# Nanobody replacements at a helical face of a Zooshikella flagellar rod protein

This site posed a problem of mixed chemistry. Its helices displayed leucine, valine and alanine side chains, which favor burial, next to histidine, lysine, glutamate and glutamine, which need water or polar partners. The target was a flagellar basal body rod protein N-terminal domain-containing protein from Zooshikella, and the binder was a 126-residue nanobody. All structures and binding effects described here were computed, not measured.

Target sequence: MSLLLETSTVSLLNKFLEGTLLEHKLIANNIANVDTQGYKAKTIKTNNNFTALINSLDNSHSSQSAINSIKQWVPEHNIQSDSTASKIELEKELAKLSKNVIHYQAILTAKSKLNNMLTLAIKEGKS

Starting nanobody: QVQLVESGGGLVQPGGSLRLSCAASGSIGRVLLSGWYRQAPGKQRELVAHIFILGVIVYADSVKGRFTISRDNAKNTVYLQMNSLKPEDTAVYYCNEVQARIPSGSGRRLRFYYSWGQGTQVTVSS

A model of the two together, with the target as the first chain:
């Protein structure tokens, strides 16, 4: 049971990494096109199913169904244009970029720590 | 007041290699990220690669495995090694740099400073 939960955690971290990486590329392209006429900033829609699924994982009674739904979430299918602004605001996009960088590094660090823990458990089990 | 100067562009055959350089002069604050973007004729500018202050590197899917970004902090220079070049890599390549600092007297509010180079042409054709 505990090993299955650790495998599911790695799958969730990989999905978060996919989403964070796509978000990074969208923010970068928004910044690159701040002066492009007609270009609307693009973001990943995360306030719908993805956020709700993350919150449902805090409730243990539906964890496998929620995990499967998150694994099937496709970041590229949840891209949206920002309809609230006619122009890209560079300082706002740079702030988003900074937050995204922190999240990306945090996810990579979490994956590395989890992999090290799994490796150590295997080595300790051999002796 | 950061000035970015690209070099290393040119004409190359498919499958060839080029190394782009972006030398930065001047400094406002700490470099948050450095990167390369490209713009093909009639297309929007797109990210090619970023390298961040903490060593994280992000590539566009179309160049991953073929392009390598690196930074020489002693020279304030960012490089893009482009291998296995394809005709679709033809574009003007721009370097950029984002610096951040907390200005004196502004409290603890970060300011971001954003610079582009003028671009260098890369043409991949037989």
């Amino acid at each position: 049971m505990s090993l299955l939960l650790e495998t599911s955690t790695v799958s969730l971290l990989n999905k978060f990494l996919e989403g964070t990486l796509l978000e990074h590329k969208l923010i970068a392209n928004n910044i690159a096109n701040v002066d492009t006429q007609g270009y609307k900033a693009k973001t990943i829609k995360t306030n719908n199913n993805f956020t709700a699924l993350i919150n449902s994982l805090d409730n243990s009674h539906s964890s496998q169904s929620a995990i499967n739904s998150i694994k099937q979430w496709v970041p590229e299918h949840n891209i949206q244009s920002d309809s609230t602004a006619s122009k890209i605001e560079l300082e706002k996009e740079l702030a988003k970029l900074s937050k995204n960088v922190i999240h990306y590094q945090a996810i990579l660090t979490a994956k590395s720590k989890l992999n090290n823990m799994l490796t150590l458990a295997i080595k300790e089990g051999k002796s | 007041q950061v000035q970015l100067v690209e070099s290393g562009g040119g004409l190359v055959q498919p499958g060839g290699s080029l190394r782009l350089s972006c030398a930065a002069s001047g400094s406002i604050g700490r470099v948050l990220l450095s990167g390369w973007y490209r713009q093909a004729p009639g297309k929007q500018r797109e990210l090619v690669a970023h390298i961040f202050i903490l060593g994280v590197i992000v590539y566009a899917d179309s160049v991953k495995g073929r392009f390598t970004i690196s930074r020489d902090n002693a020279k304030n220079t960012v490089y893009l090694q482009m291998n296995s070049l394809k005709p679709e890599d033809t574009a003007v390549y721009y370097c950029n740099e984002v610096q951040a600092r907390i200005p004196s007297g502004s409290g603890r509010r970060l300011r971001f400073y954003y610079s582009w180079g003028q671009g260098t042409q890369v043409t991949v054709s037989s």

Numbering runs sequentially along each chain rather than by an antibody scheme. Initially, the binder's framework covered target residues between K25 and Y39, CDR2 met target H24 and the patch from V101 to Q105, and CDR3 lay against target I31, L90 and L94. Each variant was built from and compared with the baseline, the best design at that point.

## F to N at position 52, I to G at 57, Y to A at 114

Modelled with the target, this variant seemed a weaker binder and was set aside. Binder F52 had rested on target H24 and V101, I57 had grazed target Y104, and Y114 had covered target I31 and L90. No reliable pose emerged. Lost nonpolar surface was a plausible cause, though no single replacement could be blamed.

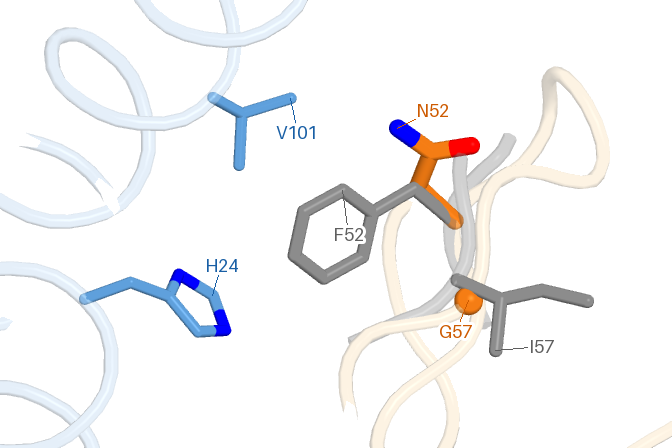
F to N at position 52 and I to G at 57, laid onto the earlier pose, with old side chains gray, new ones orange and target H24 and V101 blue. In every panel, a dashed line is a polar contact in that particular model; a bond that most other predictions lack is treated as absent in the text.

## L to V at position 32, F to Q at 112

Per the model, this pair probably boosted affinity, and it became the baseline. In CDR1, V32 gave up a marginal contact with target S98. In CDR3, Q112 only brushed target L94, where phenylalanine had packed, and binder V98 also left that leucine. These losses did not explain the gain.

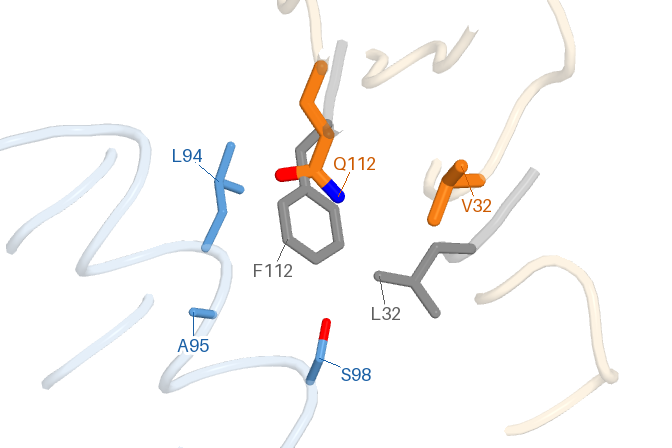
F to Q at position 112 and L to V at 32, with target L94, A95 and S98.

## F to W at position 52

Tryptophan at this CDR2 position strengthened predicted binding and was kept. It retained target H24 and V101 and also reached L97. The larger ring presumably buried more nonpolar surface, offsetting a lost hydrogen bond from binder Y37 to the backbone of target A28.

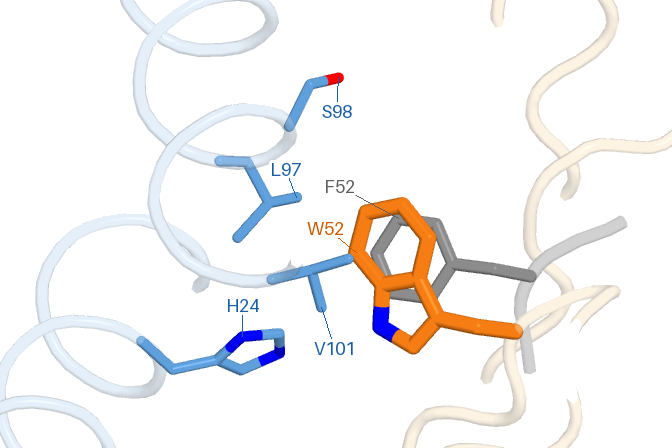
F to W at position 52, with target H24, L97, S98 and V101.

## L to E at position 33

When introduced into CDR1, glutamate severely impaired predicted binding and was rejected. Binder L33 had only skimmed target L97, yet the variant could not be placed with confidence. A carboxylate beside that leucine would probably shed water without gaining a partner.

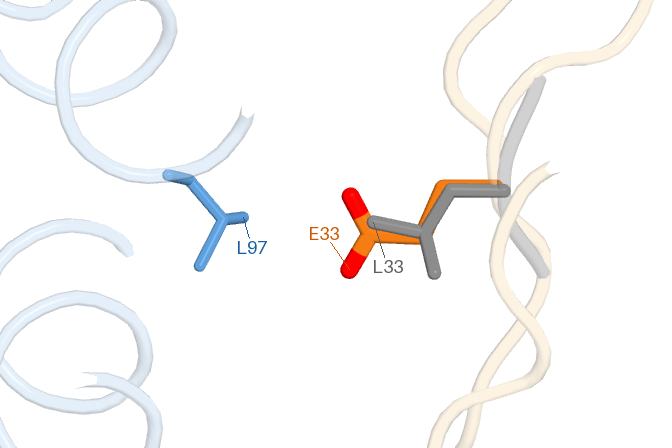
L to E at position 33, laid onto the earlier pose beside target L97.

## V to Q at position 58

Introducing glutamine here in CDR2 was predicted to lower binding sharply, so valine stayed. Binder V58 had packed against target H24 and K25, whereas the variant had no dependable pose. A longer, polar side chain may have fitted that space poorly.

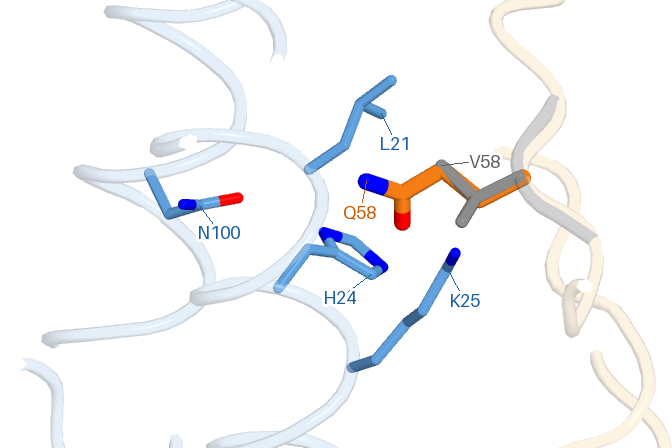
V to Q at position 58, laid onto the earlier pose near target L21, H24 and K25.

## W to M at position 52, V to L at 58, Q to F at 112

The modelled complex bearing these replacements was likely far looser, and the baseline stood. Binder W52 had contacted target H24, L97 and V101, V58 had met target H24 and K25, and Q112 had hydrogen-bonded to target S98 in the baseline model. With all three disturbed and no trustworthy pose, the cause remained unresolved.

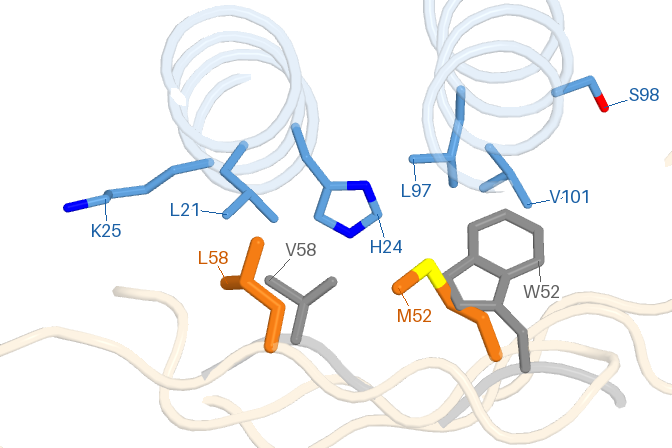
W to M at position 52 and V to L at 58, with target H24, K25, L97 and V101.

## Y to F at position 59

The phenylalanine variant, modelled in complex, seemed no different as a binder and was not kept. Either ring at this CDR2 position hardly reached target K25, suggesting that the hydroxyl was dispensable. A new salt bridge between binder R111 and target E91 brought no evident benefit.

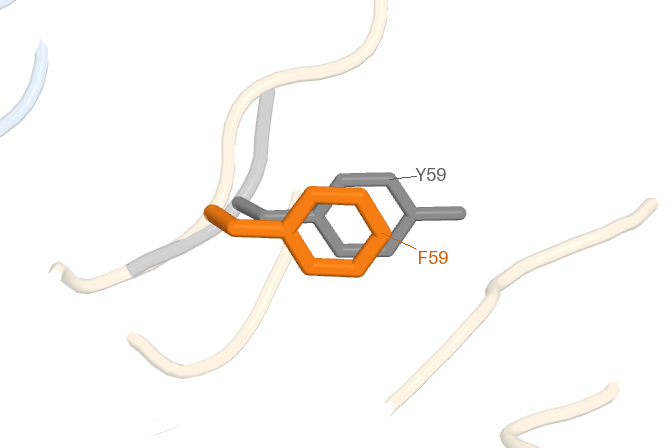
Y to F at position 59, with no target residue close enough to draw.

## V to S at position 56

According to the model, serine at this CDR2 position probably lowered affinity, so valine remained. Serine still packed against target Y104 and added a hydrogen bond to Q105, while binder Y37 regained its bond to the backbone of target A28. The contacts did not account for the decline, although hydrogen bonds need not repay the cost of displacing water.

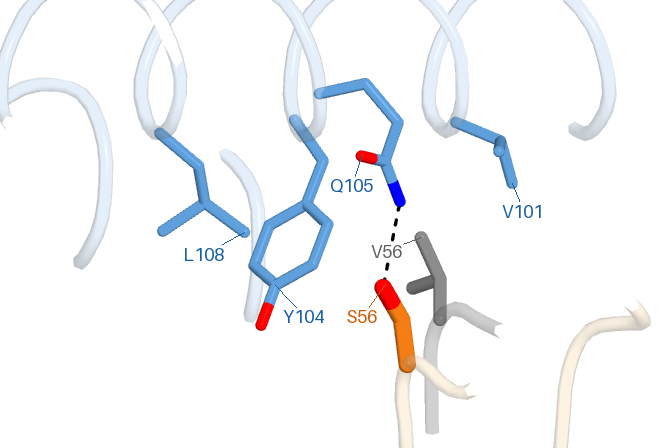
V to S at position 56, with target V101, Y104, Q105 and L108.

## W to L at position 52

Leucine here strengthened computed binding and entered the baseline. It kept target V101 but exchanged H24 and L97 for Y104 and Q105. Binder V32 now packed against target V101, binder L33 against target L97, and binder L54 made a backbone hydrogen bond to target Q105. The bond from binder Q112 to target S98 disappeared. The smaller hydrophobic residue may have let CDR1 and CDR2 settle closer to the helix.

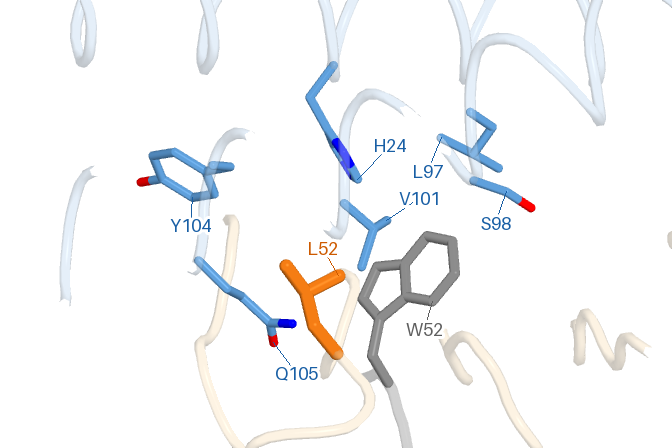
W to L at position 52, with target H24, L97, V101, Y104 and Q105.

## Y to F at position 59, alongside L52

When introduced into the updated binder, phenylalanine had no clear effect on predicted binding, and tyrosine stayed. A glancing contact with target K25 became a backbone hydrogen bond, an interaction that requires no particular side chain.

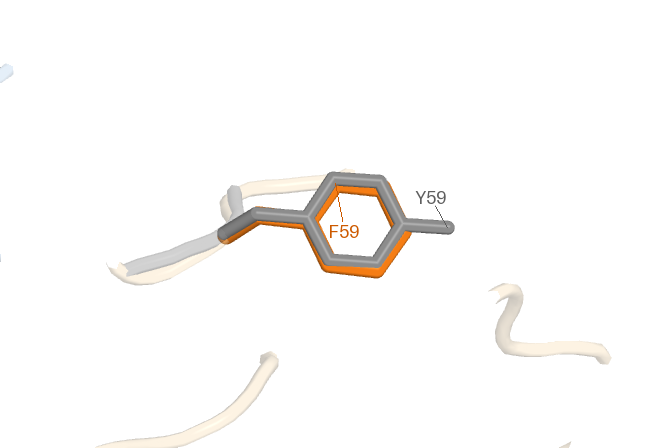
Y to F at position 59, with no target residue within drawing range.

## L to A at position 33, L to I at 54

Introducing this pair lowered predicted binding, and it was dropped. Binder A33 scarcely reached target L97, against which leucine had packed. In CDR2, I54 contacted target V101 and Q105 but lacked the earlier backbone hydrogen bond. Among other shifts, binder V56 lost target Q105 and L108. Either the shortened side chain or the altered branching could have been responsible.

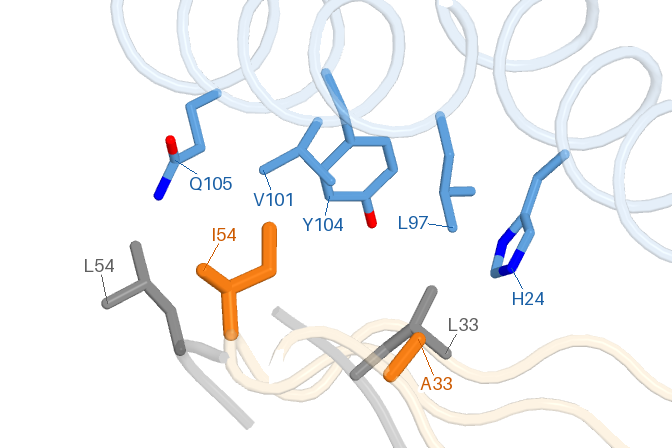
L to I at position 54 and L to A at 33, with target L97, V101 and Q105.

## L to S at position 54, Y to D at 59, Y to L at 114

The modelled complex with these replacements was likely tighter, and all three were carried forward. Binder S54 hydrogen-bonded to target Q105 without leucine's packing, and D59 made a backbone hydrogen bond to target K25, which tyrosine had merely grazed. In CDR3, L114 kept target L94 but released L90. Binder H50 gained packing against target H24, while binder V32 and V56 lost target V101 and Q105, respectively. The gain could not be assigned to one replacement.

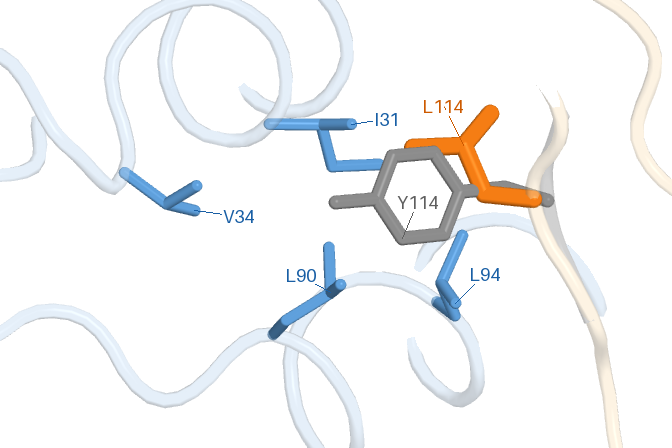
Y to L at position 114, with target I31, V34, L90 and L94.

## Q to F at position 112

Modelled with the target, the phenylalanine variant seemed a weaker binder, so glutamine stayed. The ring kept target L94 but traded S98 for E91. In CDR2, binder L52, V56 and V58 lost target Q105, L108 and L21, respectively, suggesting that the replacement shifted how the whole nanobody sat.

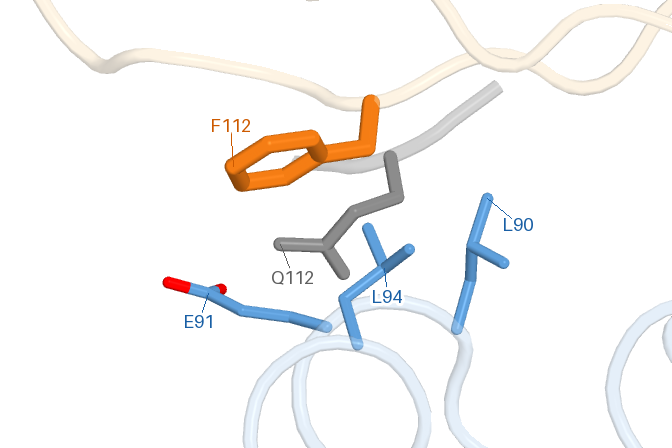
Q to F at position 112, with the old binder laid onto the new pose near target L90, E91 and L94.

## D to K at position 59, R to M at 111, Q to Y at 112

Per the model, these replacements probably did not alter affinity, and none was kept. Binder K59 preserved the backbone bond to target K25 despite the charge reversal. In CDR3, M111 lost the salt bridge to target E91, while Y112 packed against target L94, A95 and S98 and hydrogen-bonded to that serine. Gains and losses may have cancelled.

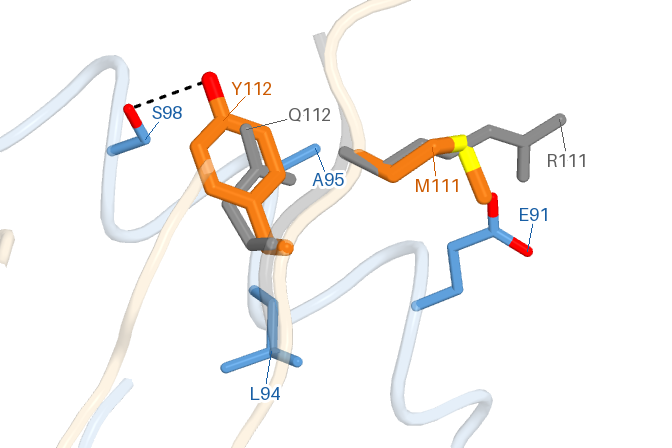
Q to Y at position 112 and R to M at 111, with target E91, L94, A95 and S98.

## L to Y at position 33, D to F at 59, V to P at 98

Together these replacements weakened predicted binding and were discarded. Binder Y33 still met target L97, but F59 lost the backbone bond to target K25, and P98 in CDR3 lost valine's contact with target L94. Proline may have distorted the loop, though its effect was not isolated.

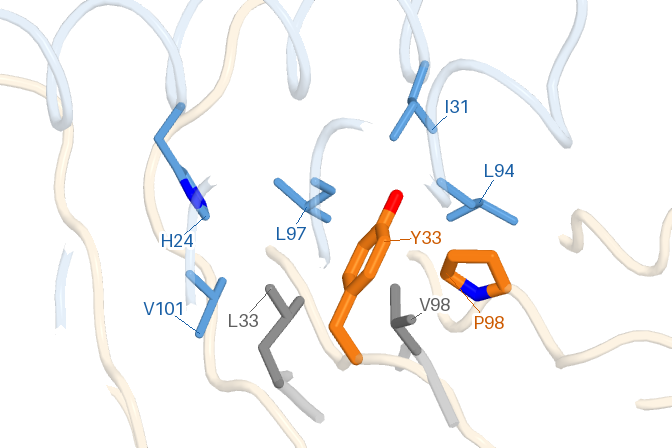
L to Y at position 33 and V to P at 98, with target H24, L94 and L97.

## V to A at position 56, L to I at 114

When introduced together, these replacements had little effect on predicted binding, and the baseline held. Binder A56 kept target Y104 but lost L108, while I114 reached target L90 as well as L94. New contacts from binder L52, I57 and V58 to target Y104 may have compensated for the smaller alanine.

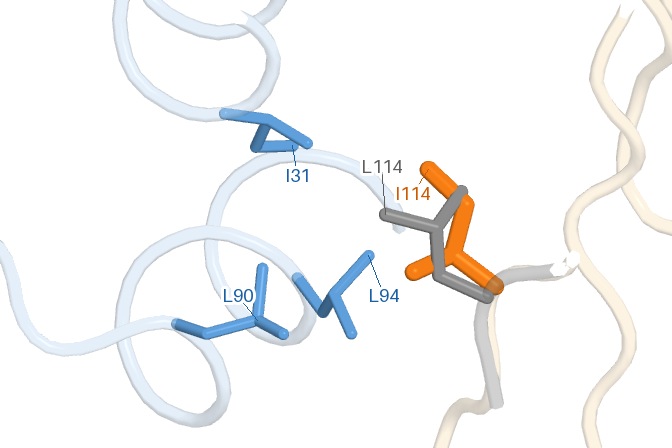
L to I at position 114, with target I31, L90 and L94.

## V to N at position 56

Introducing asparagine was predicted to leave binding intact, and valine was retained. Binder N56 held target Y104 and lost L108. That leucine contact therefore looked dispensable, and polarity alone seemed unlikely to explain serine's result on an earlier baseline.

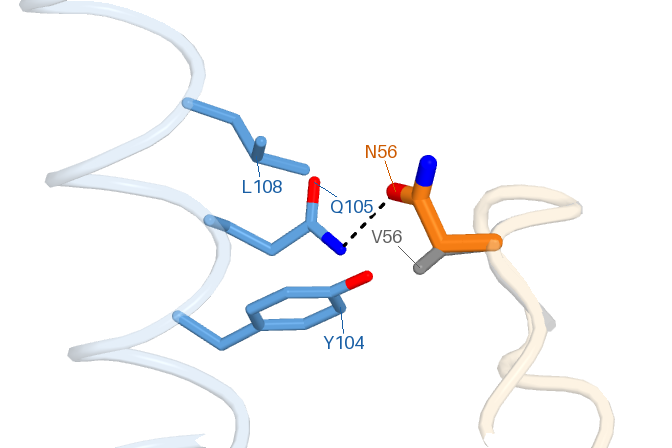
V to N at position 56, with target Y104, Q105 and L108.

## S to L at position 54

The modelled complex with leucine restored was likely no different, so serine stayed. Binder L54 met target Q105 through packing and a backbone hydrogen bond in place of serine's bond, and binder V32 regained target V101. The earlier joint gain thus probably owed more to position 59, position 114 or both.

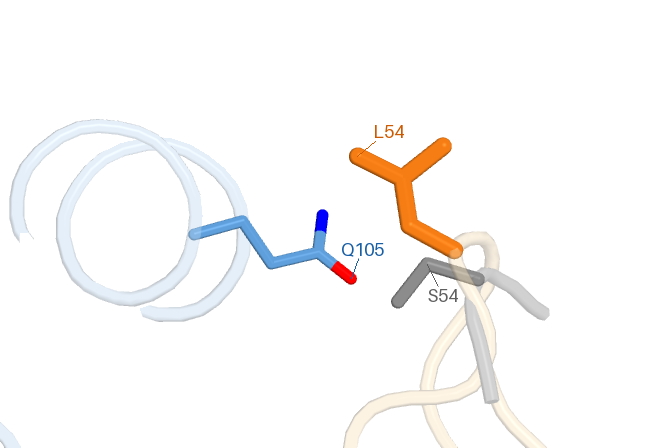
S to L at position 54, with target Q105.

## What the predictions favored

The best design was predicted to bind far better than the start. It carried L to V at position 32, F to L at 52, L to S at 54, Y to D at 59, F to Q at 112 and Y to L at 114.

Final nanobody: QVQLVESGGGLVQPGGSLRLSCAASGSIGRVVLSGWYRQAPGKQRELVAHILISGVIVDADSVKGRFTISRDNAKNTVYLQMNSLKPEDTAVYYCNEVQARIPSGSGRRLRQYLSWGQGTQVTVSS

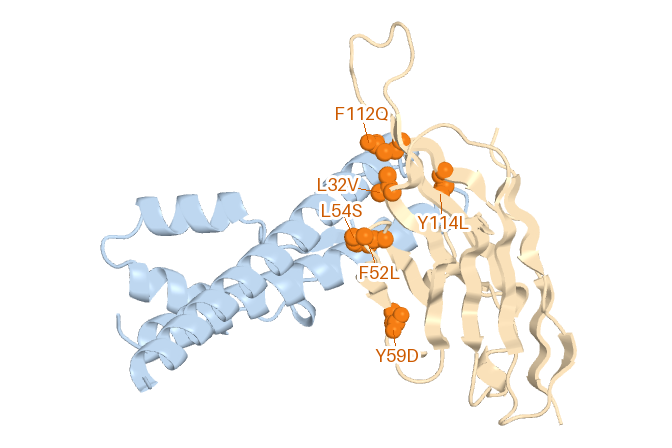
The whole final complex, with the target pale blue, the binder pale orange and side chains that differ from the start as orange spheres.

Its confidently modelled interface retained framework contacts that were never varied. Binder Y37, Q44, R45, L47 and W116 covered the target surface around A28, A32 and Y39, and binder D61 paired with target K25.

In the binder's loops, the predictions favored moderately sized aliphatic side chains: leucine at 33 against target L97, leucine at 52 against target V101 and Q105, and valine at 58 against target L21, H24 and K25. Near target L94, leucine or isoleucine served at 114, and glutamine outperformed phenylalanine at 112, where tyrosine was tolerated in combination. Positions 54 and 59 accepted varied chemistry, perhaps because their backbones could supply the hydrogen bonds. The predictions argued most strongly against glutamate at 33 and glutamine at 58, and also against serine at 56 and phenylalanine at 112.